User: The surface to cover is a patch of helix, strand and loops on a nucleotidyltransferase domain protein from Parabacteroides.

Target sequence: MRTKEECTKLINSYKQKLQQEYGIRSLRILGSMARNEQTENSDVDICIEAEPTGLIRFAGLKRFFEELLGCSVDLVRFNDNMDSFFKKQIEKDGFFVF

Starting minibinder: SKEKEVKKILQMYSKKDFKVFVKEFEETGDEENEELFLELFPGYDKDHFKIFKKLVKEYLKNQ

In silico complex, binder last:
Amino acid sequence: MRTKEECTKLINSYKQKLQQEYGIRSLRILGSMARNEQTENSDVDICIEAEPTGLIRFAGLKRFFEELLGCSVDLVRFNDNMDSFFKKQIEKDGFFVF
Amino acid sequence: SKEKEVKKILQMYSKKDFKVFVKEFEETGDEENEELFLELFPGYDKDHFKIFKKLVKEYLKNQ
């Protein structure tokens, strides 16, 4: 299983593509990987702030991260209107990659 | 309830984001939308997708 640091390096090697082609403004790792508790079967939880997209482009981005990181990825969007409890959890525990 | 669970997905979208999402959703066929939904949201099932589709259609009626 990759570490948080290895995932950060890989994701940042594509930072310009992610920002320019997918409109990603920020990216955080959440969950077990953010806490350095990931196992061989863990998903990587990724939370993005990004330009609006539909399901096709969002699924494409999820697949991109899965191919890049070699594991399952759970992809979620951050926005100011989301549930305040969930928003606080992300702000507290999320690890900014960029 | 499954409706409450689906509403958590909707919280991921601002009103602006949801408008873009809904346009693409309407232009895409139900079978493909279901496949994408189930891929994107592990732990959700086809009943969740039916509720999600209903909520999208309700949004469109109010536009």

Expert: Every structure and binding change here comes from a computed interface, not a measurement. The starting binder has no reliably predicted position on the target.

User: I'm worried p.Met12Gln + p.Val20Phe might wreck binding. Should I be?

Expert: No, predicted binding improves. A defined pose appears: Gln12, in binder helix 1, rests against target Val76 and Arg77 and hydrogen-bonds to the latter's backbone. Phe20, in helix 2, covers target Pro52 and Thr53. Either swap could be responsible, and both enter the running best.

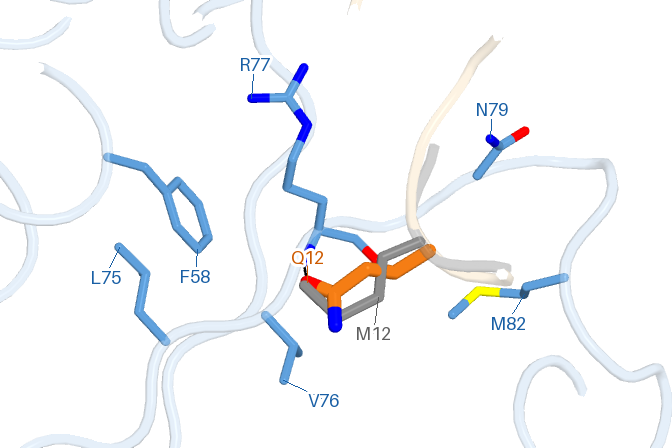
The p.Met12Gln swap, old side chain gray and new orange, with target residues including Val76 and Arg77 in blue. These views use one predicted model apiece and draw its polar contacts as dashes; the discussion ignores those that don't recur across predictions.

User: Is p.Phe21Arg + p.Glu39Gln something I'd regret ordering?

Expert: Probably; modelled binding gets worse. Binder Phe21, in helix 2, lies against target Gly54 and Leu55, while Glu39, in helix 3, forms a salt bridge with target Arg63. With both ring and acid replaced, the pose becomes uncertain, so the pair is dropped.

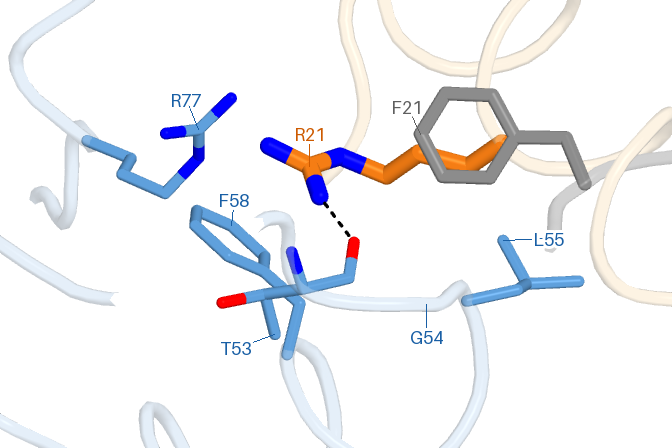
The p.Phe21Arg swap near target Gly54 and Leu55.

User: Could p.Leu36Phe boost binding?

Expert: No, computed binding stays about level. In binder helix 3, leucine touches target Leu55 and Ile56, whereas phenylalanine touches Ile56 and Ala59, perhaps an even trade. Binder Gln11 also loses its hydrogen bond to target Asp83's backbone. Leu36 stays.

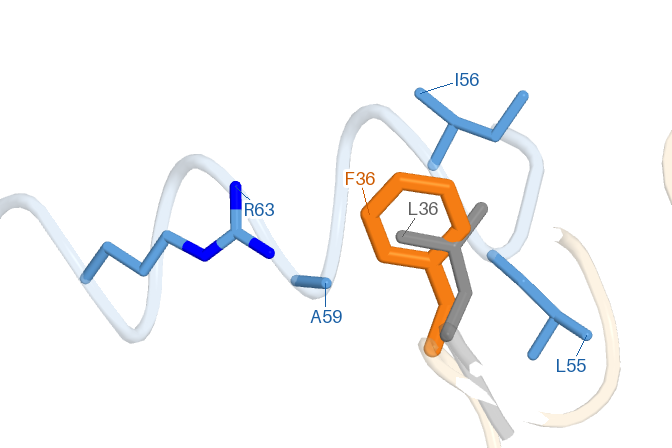
The p.Leu36Phe swap with target Leu55, Ile56 and Ala59.

User: Compared with the running best, does p.Phe21Glu improve binding?

Expert: No, predicted binding declines, and no dependable pose remains. A charged carboxylate probably substitutes poorly for the ring against target Gly54 and Leu55. The binder keeps Phe21.

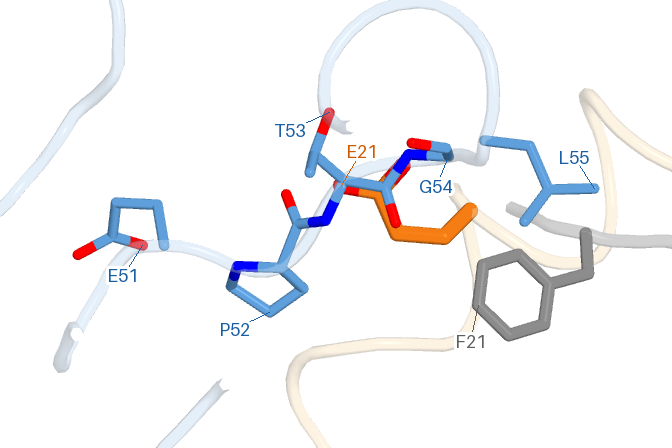
The p.Phe21Glu variant laid onto the earlier pose, near target Gly54 and Leu55.

User: Should I worry about p.Asn33His?

Expert: Yes, binding is predicted to worsen. Asn33, in binder helix 3, only grazes target Leu55, yet histidine leaves the placement unresolved. So faint a contact doesn't explain the loss. The swap is discarded.

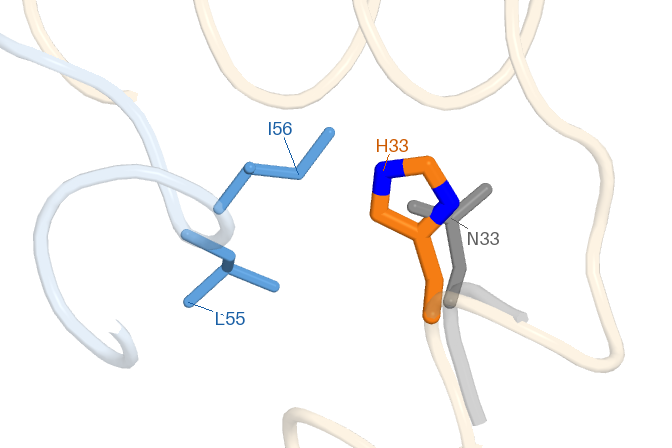
The p.Asn33His swap beside target Leu55 and Ile56.

User: Would I regret ordering p.Glu39Ala?

Expert: Probably; binding is expected to weaken. Alanine lacks the reach and charge that binder Glu39 offers target Arg63, and the pose turns unreliable. This single swap suggests that pairing matters, and Glu39 stays.

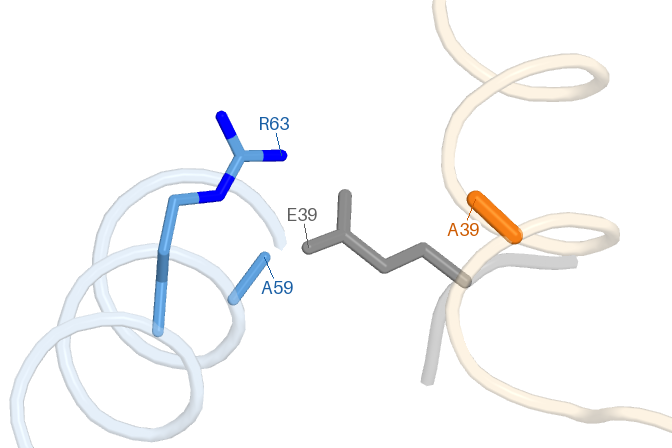
The p.Glu39Ala variant laid onto the earlier pose, with target Ala59 and Arg63.

User: Could p.Asn33Leu strengthen binding?

Expert: Yes, the prediction is stronger binding. Where asparagine brushes target Leu55, leucine settles against Ile56, plausibly suiting that nonpolar surface better than asparagine or histidine. Binder Gln11 gains a backbone hydrogen bond to target Asn79, while binder Leu36 leaves target Leu55. Leu33 joins the running best.

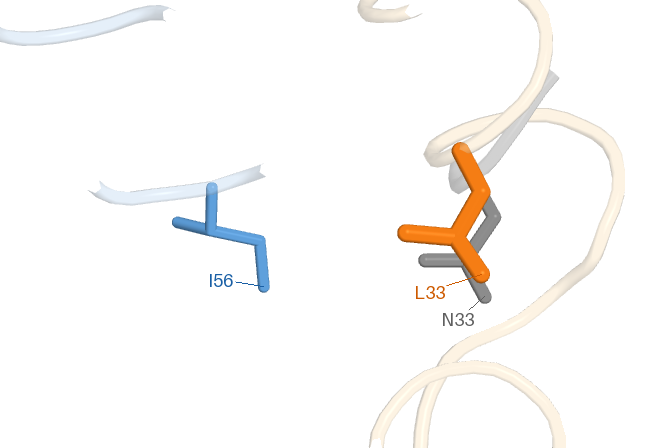
The p.Asn33Leu swap beside target Ile56.

User: Does p.Leu40Ile bind better than the running best?

Expert: Yes, modelled binding improves. This residue in binder helix 3 keeps target Phe58 and Ala59 but exchanges Lys62 for Leu55. Branching nearer the backbone may fit this hydrophobic patch better. Ile40 is kept, although binder Gln11 loses its new bond to target Asn79.

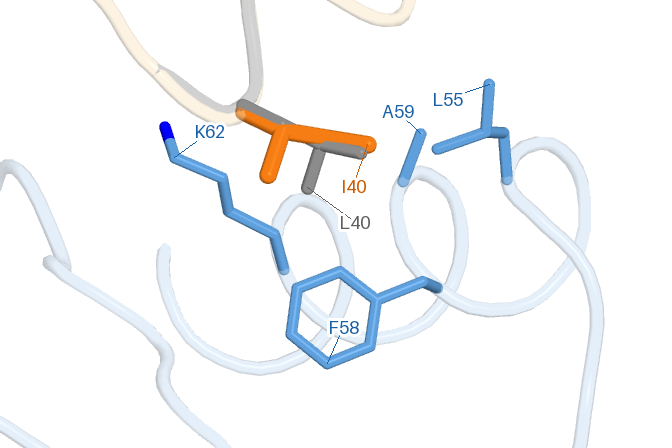
The p.Leu40Ile swap among target Leu55, Phe58, Ala59 and Lys62.

User: Might p.Gln12Asn + p.Glu39Gln wreck binding?

Expert: Yes, predicted binding is far worse. The shorter Asn12 gives up target Val76 and Arg77 for a backbone hydrogen bond to Asn79. Neutral Gln39 keeps a backbone bond to target Lys62 and removes a like charge near Glu66, but loses the packing and salt bridge with Arg63. Binder Gln11 also loses target Asp83. This step cannot apportion blame, and neither swap is kept.

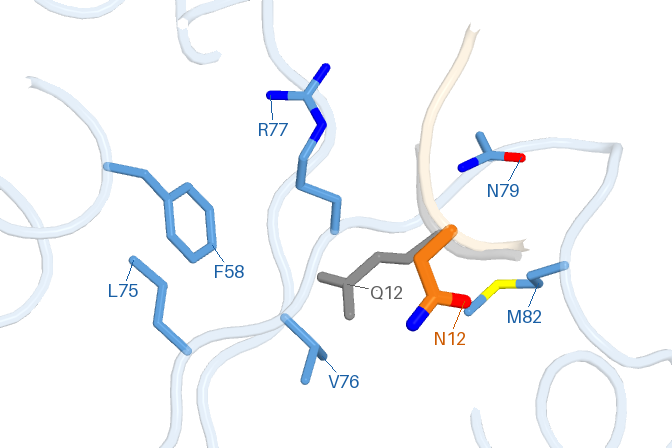
The p.Gln12Asn swap with target Val76, Arg77 and Asn79.

User: Is p.Asp17Thr an order I'd regret?

Expert: Probably; computed binding falls sharply. Asp17, in binder helix 2, touches target Pro52, hydrogen-bonds to Thr53's backbone and forms a salt bridge with Arg77. Threonine gives no trustworthy pose, possibly for lack of that charge, and is set aside.

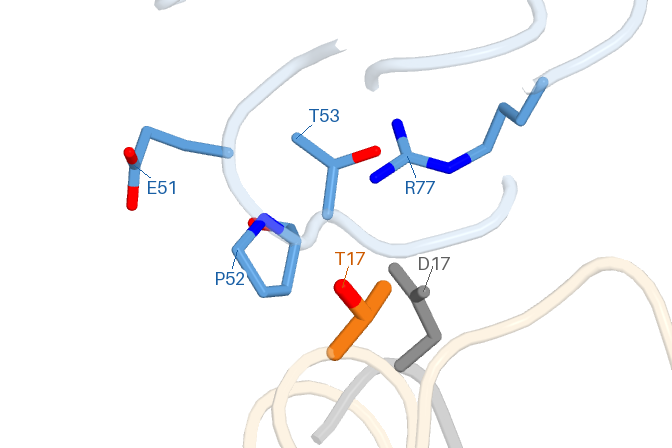
The p.Asp17Thr variant laid onto the earlier pose, near target Pro52, Thr53 and Arg77.

User: Could p.Phe52Leu boost binding?

Expert: No, it greatly reduces predicted binding. Binder Phe52 reaches from helix 4 to target Leu55, and with leucine the docking is uncertain. The smaller side chain may fall short or support the binder's helices less well. Phe52 stays.

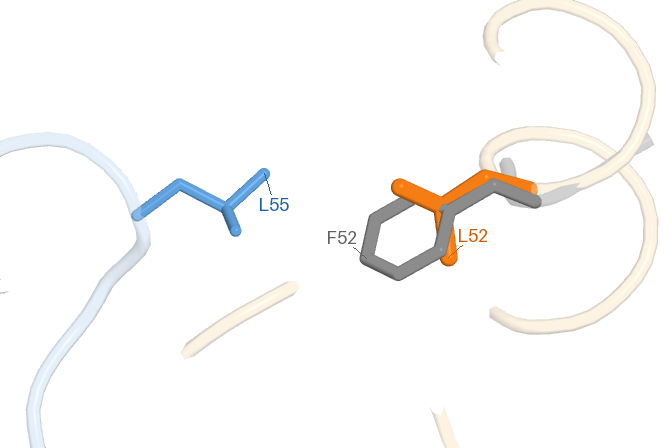
The p.Phe52Leu swap beside target Leu55.

User: Does p.Phe21His improve on the running best?

Expert: No, modelled binding declines. Histidine still meets target Gly54 and Leu55, though binder Gln11 loses its bond to target Asp83's backbone. A ring seems to preserve the fit, while phenylalanine's greater hydrophobicity may suit it better. Phe21 remains.

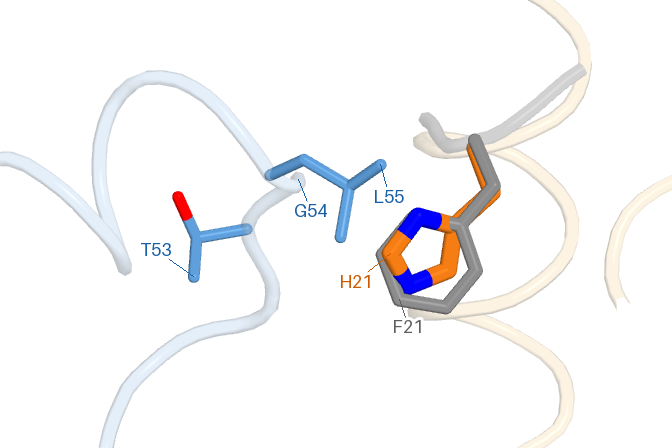
The p.Phe21His swap with target Thr53, Gly54 and Leu55.

User: I'm uneasy about p.Asp17Ser. Should I be?

Expert: Yes, binding is predicted to be much worse, with no settled pose. Serine, like threonine, offers a hydroxyl but cannot form a salt bridge with target Arg77, which again points to charge. The running best is unchanged.

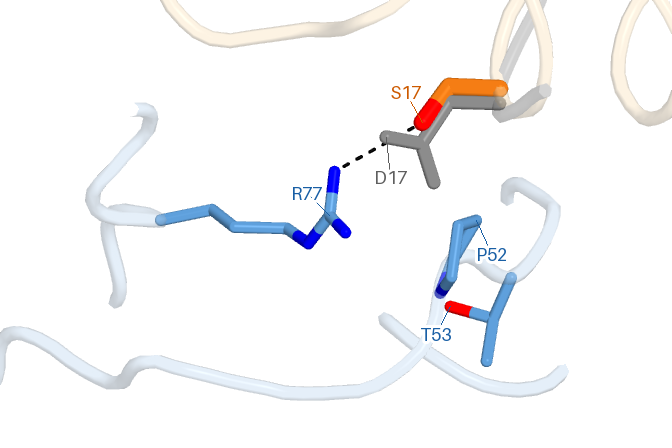
The p.Asp17Ser swap near target Pro52, Thr53 and Arg77.

User: Would I be sorry to order p.Glu24Ala?

Expert: Probably; expected binding drops steeply. Glu24, in binder helix 2, lies along target Gly54, Leu55 and Ile56 and hydrogen-bonds to the backbone of the last two, apparently capping the start of their helix. Alanine cannot do that and yields no clear placement. Glu24 stays.

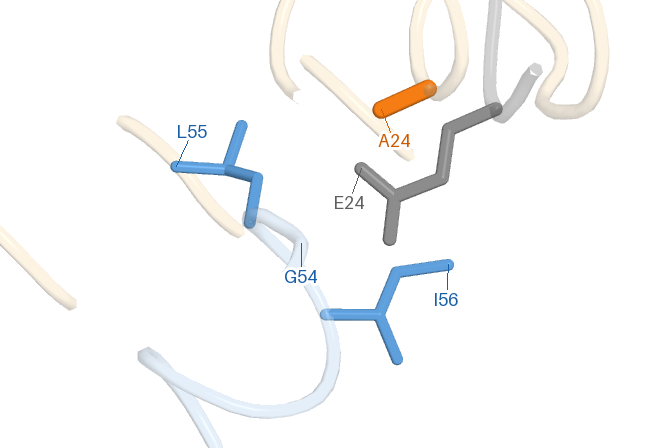
The p.Glu24Ala swap beside target Gly54, Leu55 and Ile56.

User: Could p.Asp17Glu tighten binding?

Expert: Yes, computed binding improves. Glutamate keeps target Pro52 and the Arg77 salt bridge but loses the bond to Thr53, while binder Phe20 gains target Gly54. The longer acid may preserve the charge pair while letting its neighbors settle. Glu17 is carried forward.

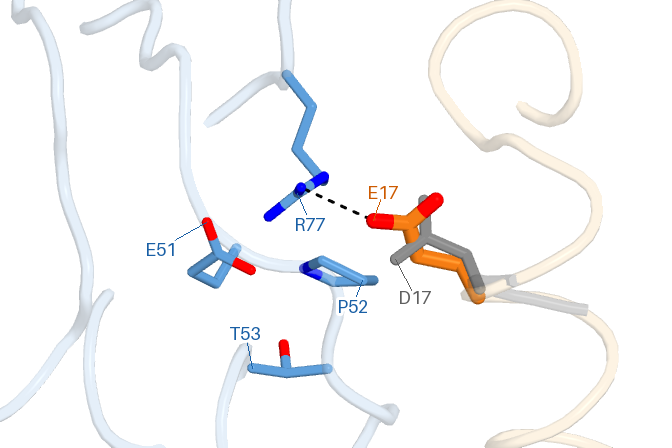
The p.Asp17Glu swap with target Pro52, Thr53 and Arg77.

User: Against the running best, is p.Tyr13Phe an improvement?

Expert: Yes, predicted binding rises. Either ring in this binder loop lies against target Arg77, with a backbone hydrogen bond to Asn79. Binder Gln11 stops packing against target Asp83, so the contacts don't explain why removing the hydroxyl helps. Phe13 is kept.

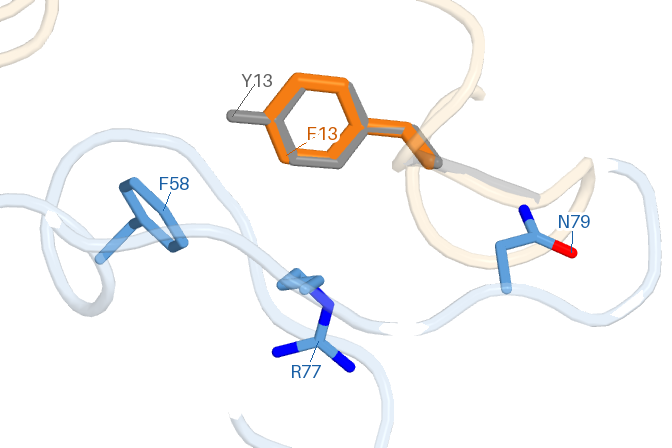
The p.Tyr13Phe swap among target Phe58, Arg77 and Asn79.

User: Should I fear that p.Phe13Met hurts binding?

Expert: Yes, modelled binding is far weaker. Methionine loses target Arg77 and merely skims Asn79 and Asn81. Binder Gln12 picks up a backbone bond to target Asn79 but loses Val76 and Arg77. A flat ring against the arginine may hold this whole segment in place, and Phe13 stays.

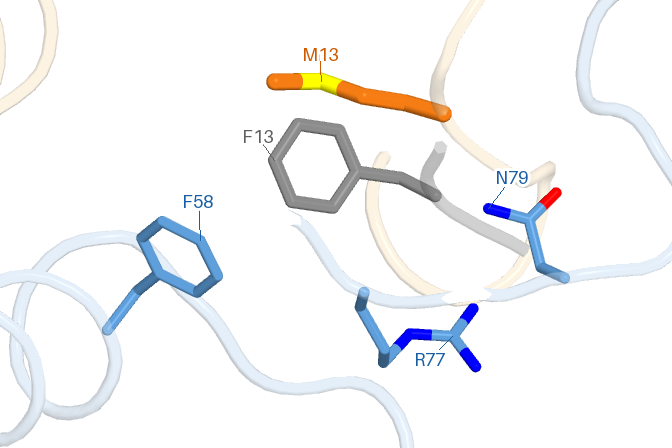
The p.Phe13Met swap among target Phe58, Arg77 and Asn79.

User: Which design comes out best overall?

Expert: The one carrying p.Met12Gln + p.Tyr13Phe + p.Asp17Glu + p.Val20Phe + p.Asn33Leu + p.Leu40Ile. It has a confidently modelled interface and is predicted to bind far better than the start.

Its sequence: SKEKEVKKILQQFSKKEFKFFVKEFEETGDEELEELFLEIFPGYDKDHFKIFKKLVKEYLKNQ

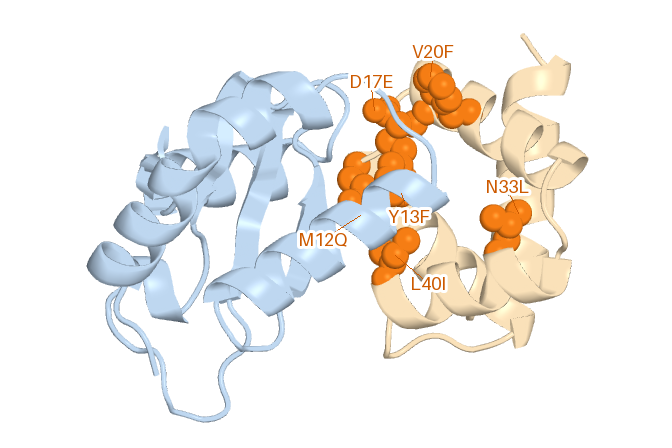
The whole final complex, target pale blue and binder pale orange, with side chains that differ from the start as orange spheres.

User: What does this target want from a binder?

Expert: The predictions favor a hydrophobic center flanked by acids. Binder Phe21, Leu36, Ile40 and Phe52 cover the patch formed by target Leu55, Ile56, Phe58 and Ala59, and leucine is preferred at binder position 33. Binder Glu17 and Glu39 pair with target Arg77 and Arg63, respectively, while binder Glu24 bonds to the backbone where the target helix begins. Binder Phe13 supplies a ring against target Arg77. Binder Gln12 and Phe20, introduced together, cover the target's strand and loop.

The predictions argue against removing the acids at binder positions 17, 24 and 39, putting polar or charged side chains at 21, placing histidine at 33, or trading the rings at 13 and 52 for nonaromatic side chains.